# Shaping a Minibinder Against a CheW-like Domain

The target was a CheW-like domain-containing protein from Pseudomonadota: MANDIRAVLIPIETDRKLLLPNAMVAEVMAMRSVDDSDVDEDWILGTVLWRGWDIPLIDYGLLTGYQNDEPTALASTDNIAVLKCINHPEDLPYFAVLSRGIPKLQLVSRGDIQLHEEKDVNHHAIASLVSIEDEMADIPNMNYLETQLISLIGEPA

The starting design was a 93-residue minibinder: MKRREEDIEEEFEEDMDYDEFIEEFMELLMFILEEFIERKLKRKKRGDEDGEEFREEIIIFIIFKEQFRGSNNREDKIFFLQLFLTFMEILKR

The site on the target included a largely hydrophobic surface formed by Ile5, Leu19, Leu20, Pro21, Met24 and Ile139. Lys84, Ile86 and Asn87 lay toward one end, and Arg110, Ile113 and Leu115 toward the other.

All structures and binding effects here are computational predictions, not laboratory observations. Each mutant was compared with the baseline, the best design up to that point. The first baseline was the starting design, which the model could not place on the target with confidence.

## The binder's second helix and the chain before it

The first mutant changed lysine 2 to arginine and phenylalanine 25 to leucine, and was predicted to weaken binding. Leucine offers less hydrophobic surface than phenylalanine, but neither design had a reliable placement, so contacts could not explain the result.

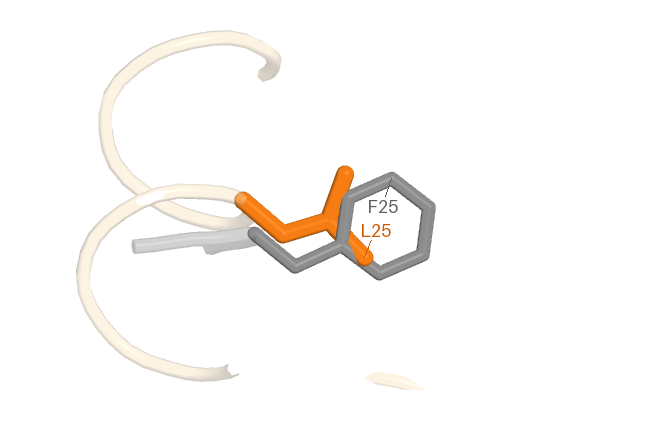
Phenylalanine 25 to leucine, with the old binder overlaid on the new pose and no target residue near enough to draw; close-ups show old side chains in gray, new ones in orange and target residues in blue. Each close-up shows one of several predicted models, with close polar atoms joined by dashes; the text follows the consensus of the predictions, so the two can differ.

Changing aspartate 7 to leucine, leucine 28 to isoleucine and phenylalanine 31 to glutamate also weakened predicted binding. The second helix traded an aromatic ring for a charge, but there was still no trustworthy interface to interpret. The starting design remained the baseline.

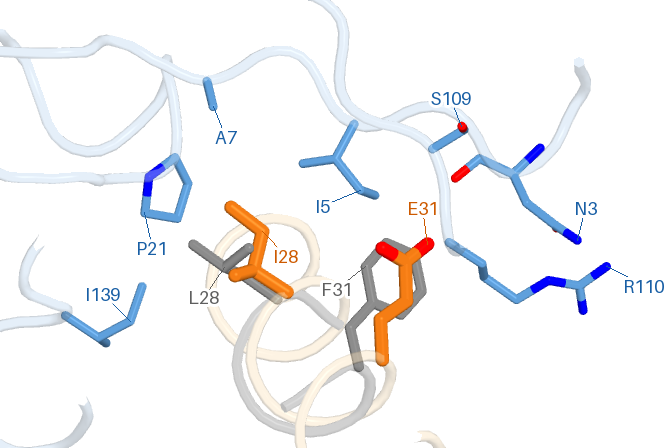
Leucine 28 to isoleucine and phenylalanine 31 to glutamate, with target Ile5, Pro21 and Arg110.

Two loop substitutions, glutamate 14 to aspartate and tyrosine 18 to histidine, were predicted to strengthen binding greatly. The binder now had a defined position, with His18 resting against target Lys84, Pro93 and Tyr94 and hydrogen bonding to the backbone of Cys85. Asp14 made no lasting contact. The smaller, polar ring may have suited this edge of the site, though neither change was tested alone. Both entered the baseline.

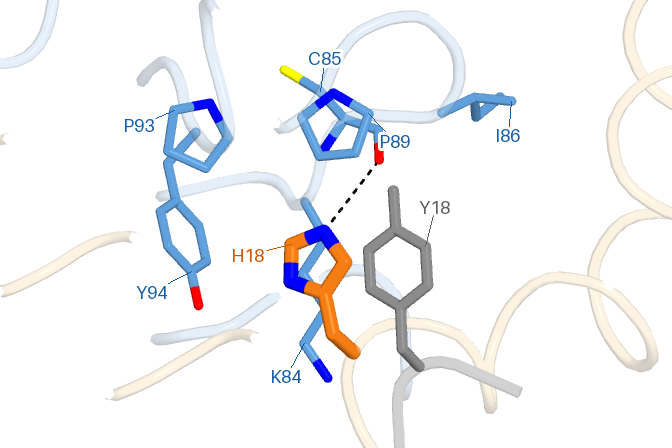
Tyrosine 18 to histidine, with target Lys84, Cys85, Pro93 and Tyr94.

Phenylalanine 21 to isoleucine, leucine 28 to methionine and glutamate 35 to asparagine together were predicted to weaken binding severely. In the baseline, Phe21 lay against target Ala23, Met24, Lys84 and Ile86, Leu28 sat on Ile5, Leu19, Leu20 and Ile139, and Glu35 formed a salt bridge with Arg110. Reshaping two hydrophobic contacts while removing a charge pair may have been too much, as the mutant had no reliable placement.

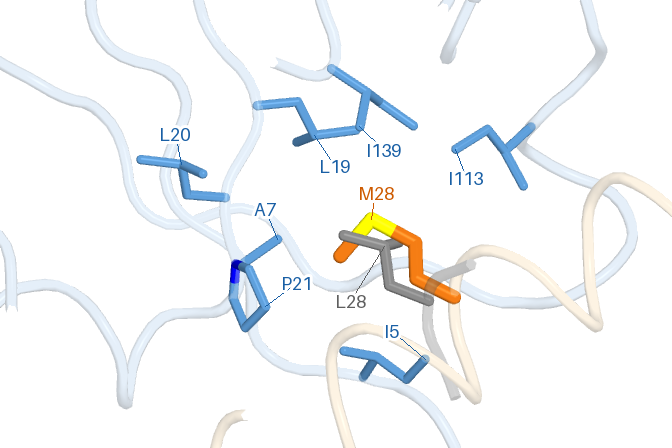
Leucine 28 to methionine, with target Ile5, Leu19, Leu20 and Ile139.

Next came phenylalanine 12 to tyrosine, aspartate 17 to glycine and arginine 39 to tryptophan, which weakened predicted binding. Position 12 stayed off the target, and Gly17 lost a backbone hydrogen bond to target Lys84. Arg39 had hydrogen bonded to the target's Leu115 backbone and paired with Glu117. Trp39 kept only contact with Glu117, including a hydrogen bond, and a neutral ring was plausibly a poorer partner for that acid.

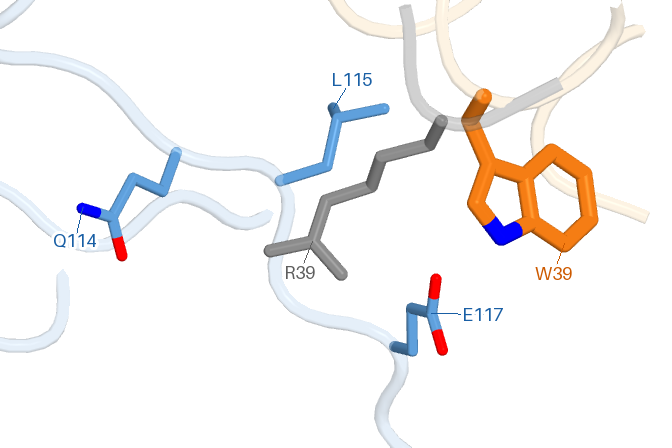
Arginine 39 to tryptophan, with target Gln114, Leu115 and Glu117.

## The central surface and its rim

Phenylalanine 25 to tyrosine, paired with lysine 92 to arginine, was predicted to strengthen binding. Tyr25 kept the ring's contacts with target Leu20, Pro21, Met24, Ile86 and Met142, gave up Ile139, and added hydrogen bonds to the backbone of Pro140 and Met142. Tyrosine suits a hydrophobic patch with backbone partners for its hydroxyl nearby. Position 92 exchanged a hydrogen bond to target Asn122 for one to the Ile126 backbone, so the credit could not be divided. Both substitutions were carried forward.

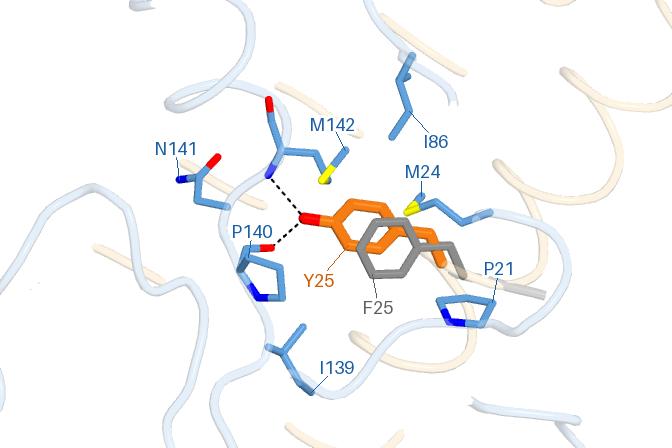
Phenylalanine 25 to tyrosine, with target Pro21, Met24, Pro140 and Met142.

Substituting phenylalanine 21 to leucine and phenylalanine 31 to alanine weakened binding in the prediction. Leu21 no longer reached target Cys85 or Ile86. Phe31 had covered target Ile5, Val108, Ser109, Arg110 and Ile113, whereas Ala31 only grazed Ile5 and Arg110. Lost hydrophobic packing was the likely cost.

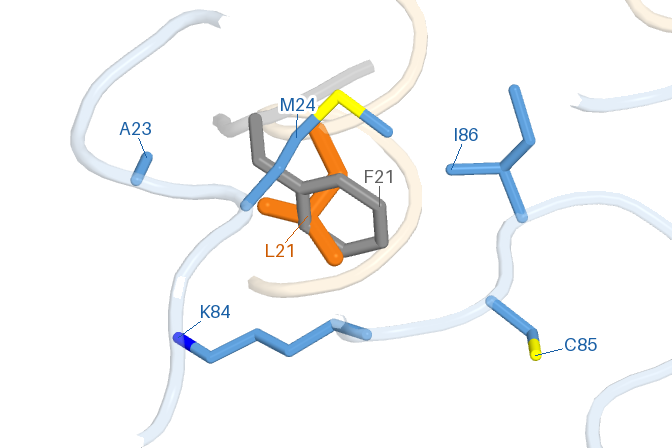
Phenylalanine 21 to leucine, with target Ala23, Met24, Lys84 and Ile86.

A mutant combining glutamate 27 to isoleucine, phenylalanine 31 to leucine and glutamate 89 to methionine was predicted to bind more weakly. Ile27 still touched target Ile5, but Leu31 retained only Arg110, suggesting that leucine could not span the patch as a ring did. On the binder's fourth helix, Met89 replaced a hydrogen bond to target His124 with glancing contacts.

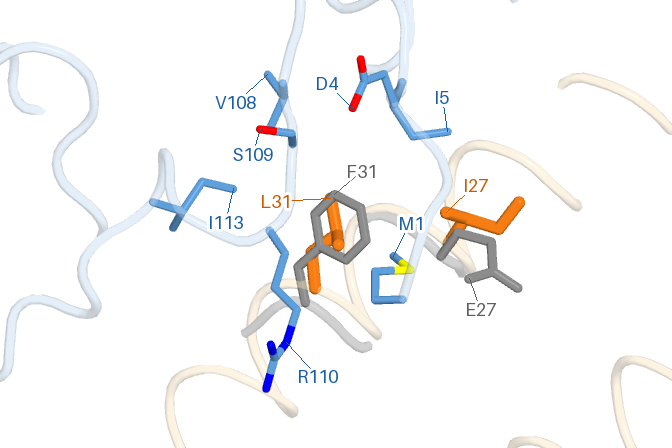
Phenylalanine 31 to leucine and glutamate 27 to isoleucine, with target Ile5, Val108, Arg110 and Ile113.

Leucine 85 to histidine with glutamate 89 to arginine left predicted binding about the same. His85 kept the contact with target Asn141, added a hydrogen bond to it and reached Ala127, while Arg89 lost the bond to His124. Gain and loss may have cancelled, and the baseline stood.

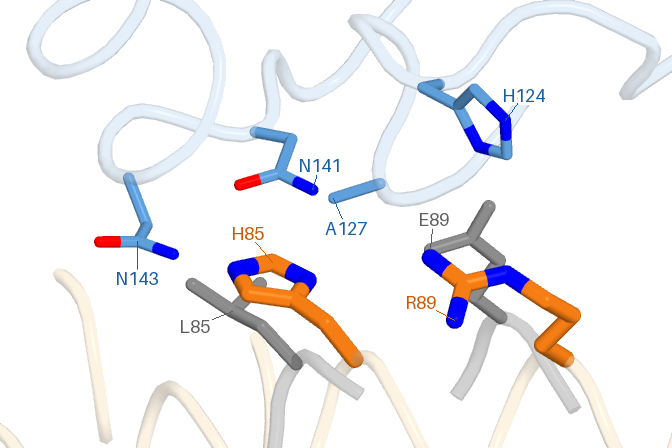
Leucine 85 to histidine and glutamate 89 to arginine, with target His124, Ala127 and Asn141.

Lysine 2 to histidine and phenylalanine 31 to tyrosine made little difference to predicted binding and were not kept. Position 2 stayed clear of the target. Tyr31 preserved the ring's packing and added a hydrogen bond to the backbone of target Asn3. An exposed hydrogen bond often just replaces one to water, which could explain why it added little.

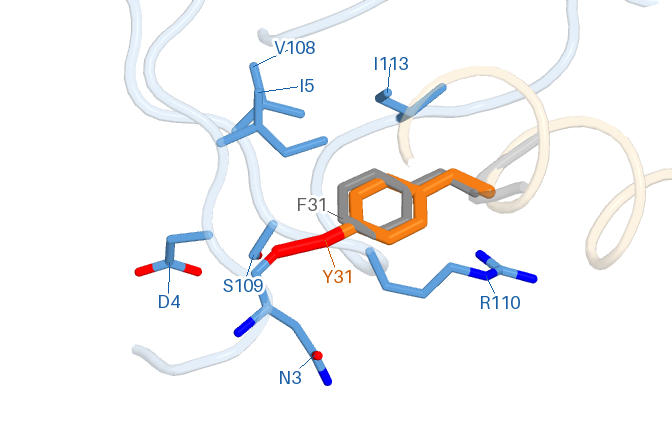
Phenylalanine 31 to tyrosine, with target Asn3, Ile5, Arg110 and Ile113.

## The flanks of the interface and the binder's N-terminus

Isoleucine 32 to leucine, together with leucine 81 to phenylalanine, was predicted to weaken binding sharply. Ile32 had fitted against target Ile113, Ser128, Val130 and Ile139, and Leu81 against Ile86. The mutant could no longer be placed confidently. Altered branching at 32 or extra bulk at 81 might have spoiled the fit.

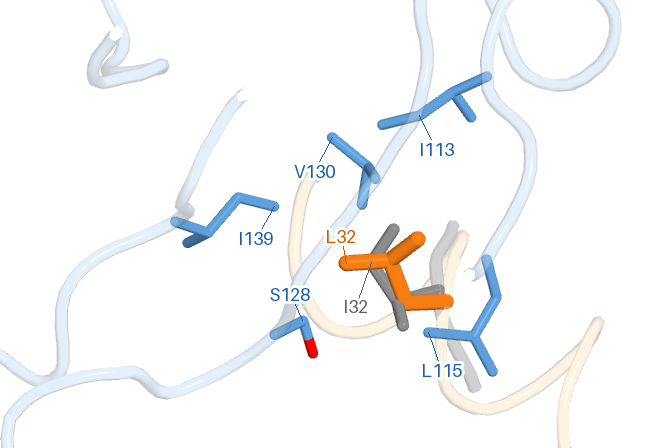
Isoleucine 32 to leucine, with target Ile113, Ser128, Val130 and Ile139.

Predicted binding was essentially unchanged by methionine 1 to phenylalanine, arginine 3 to histidine and glutamate 27 to valine. Positions 1 and 3 had no stable contacts before or after, and Val27 touched target Ile5 as glutamate had. That contact apparently did not need a charge. The baseline was retained.

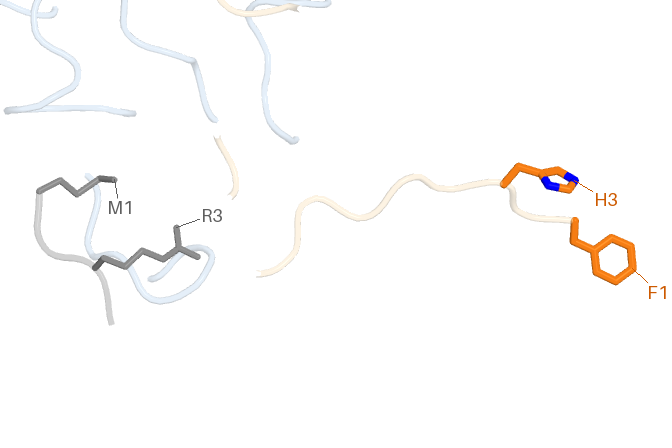
Methionine 1 to phenylalanine and arginine 3 to histidine, with the old binder overlaid on the new pose and no target residue near enough to draw.

Glutamate 24 to glycine, phenylalanine 36 to threonine and leucine 81 to isoleucine were together predicted to strengthen binding. All three lost contact: Gly24 only brushed target Pro21 and Ile5, Thr36 scarcely reached Leu115, and Ile81 left Ile86. Elsewhere, binder Glu89 gained a hydrogen bond to target Asn141, and binder Arg92 a salt bridge with target Glu118. Removing an acid beside a hydrophobic surface may have helped the binder settle, but the local contacts did not explain the gain. This mutant became the baseline.

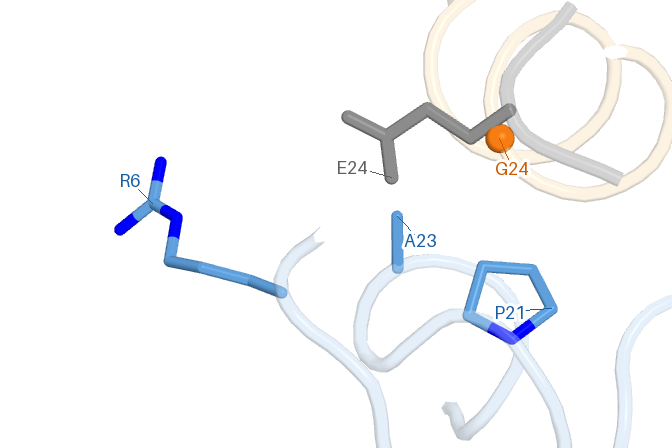
Glutamate 24 to glycine, with target Arg6, Pro21 and Ala23.

Tyrosine 25 to leucine and glutamate 34 to methionine produced a large drop in predicted binding. The pair removed both the ring that hydrogen bonded to target Pro140 and Met142 and the acid that formed a salt bridge with target Arg110. No dependable placement remained, and either loss could have been responsible.

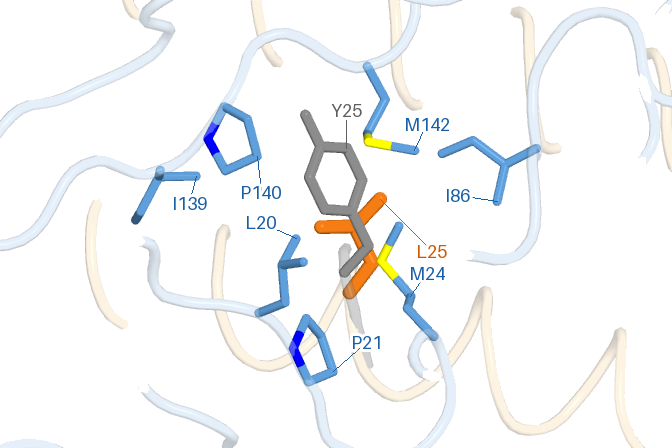
Tyrosine 25 to leucine, with target Leu20, Met24, Pro140 and Met142.

## Around target Ile5 and Ile86

The combination of arginine 3 to asparagine, isoleucine 22 to leucine and glutamate 27 to arginine was predicted to weaken binding. Position 3 remained unengaged, and Leu22 kept the contact with target Ile86. Arg27 still touched target Ile5 and added hydrogen bonds to the backbone of Asn3 and Asp4. These contacts offered no clear reason for the decline.

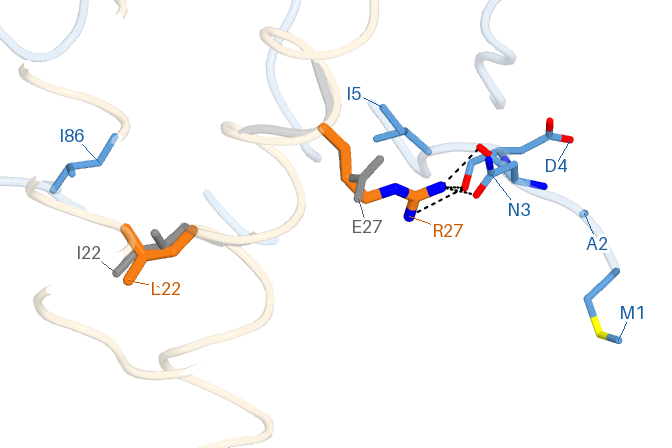
Glutamate 27 to arginine and isoleucine 22 to leucine, with target Asn3, Asp4, Ile5 and Ile86.

With arginine 4 to lysine, phenylalanine 21 to alanine and glutamine 82 to asparagine, predicted binding held about level. Position 4 made no stable contact, Ala21 kept only target Met24 and Lys84, and Asn82 preserved a hydrogen bond to target Asn87. Binder Asp17 and His18 gained contacts with target Lys84, perhaps compensating. The ring at 21 thus seemed dispensable here, which cast suspicion on the accompanying substitutions in the earlier mutants at this position. The baseline did not change.

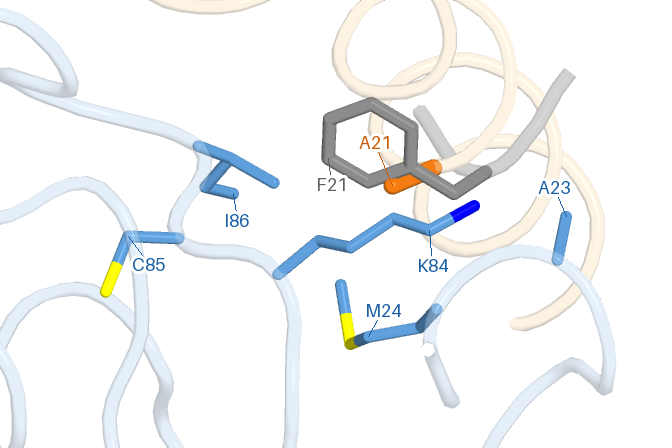
Phenylalanine 21 to alanine, with target Met24, Lys84 and Ile86.

Glutamate 27 to glutamine and arginine 74 to asparagine had no appreciable effect on predicted binding and were not adopted. Gln27 still lay against target Ile5, again suggesting that the charge was unnecessary, and neither residue at 74 engaged the target.

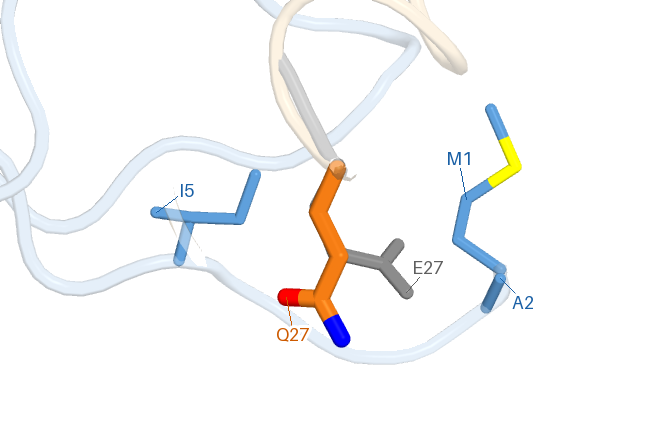
Glutamate 27 to glutamine, with target Met1, Ala2 and Ile5.

Methionine 16 to phenylalanine, glutamate 27 to glutamine and isoleucine 32 to methionine left predicted binding much as it was, so the baseline stayed. Position 16 made no lasting contact, and Gln27 again touched target Ile5. Met32 kept target Leu115 and Ser128 while exchanging Ile139 for Ala127, so a flexible hydrophobic chain appeared acceptable there.

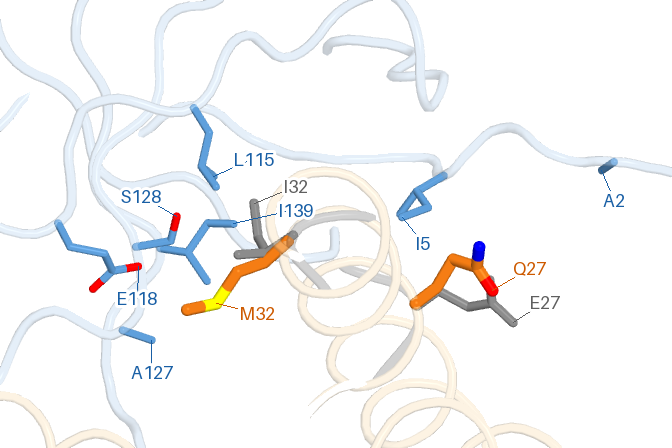
Isoleucine 32 to methionine and glutamate 27 to glutamine, with target Ile5, Leu115, Ala127 and Ser128.

## The whole interface

The best design was the thirteenth mutant: MKRREEDIEEEFEDDMDHDEFIEGYMELLMFILEETIERKLKRKKRGDEDGEEFREEIIIFIIFKEQFRGSNNREDKIFFIQLFLTFMEILRR

It carried Asp14, His18, Gly24, Tyr25, Thr36, Ile81 and Arg92. Its interface was modelled with confidence, and it was predicted to bind far more strongly than the starting design.

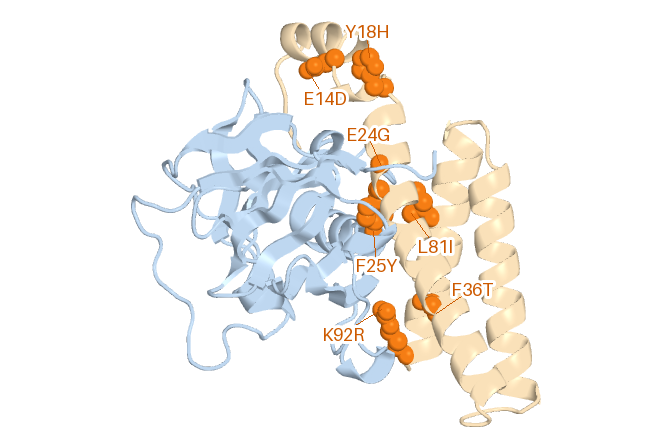
The final complex, with the target in pale blue, the binder in pale orange and side chains that differ from the start as orange spheres.

The predictions favored a hydrophobic face on the binder's second helix: tyrosine at 25 to pack and reach the target backbone at Pro140 and Met142, leucine at 28 against target Ile5, Leu19 and Leu20, phenylalanine or tyrosine at 31, and isoleucine or methionine at 32. Around this face, the favored design paired Glu34, Glu35 and Glu38 with target Arg110, Arg39 with the target's Leu115 backbone, and Arg92 with target Glu118. His18 arrived with the first defined placement, although it held no steady contact in the final model. Positions 21 and 27 and the N-terminus tolerated some variation.

Changes to avoid, with the caution that each was tested alongside others, were losing the ring at 25 or 31, removing the charges at 34, 35 or 39, replacing Leu28, and combining leucine at 32 with phenylalanine at 81.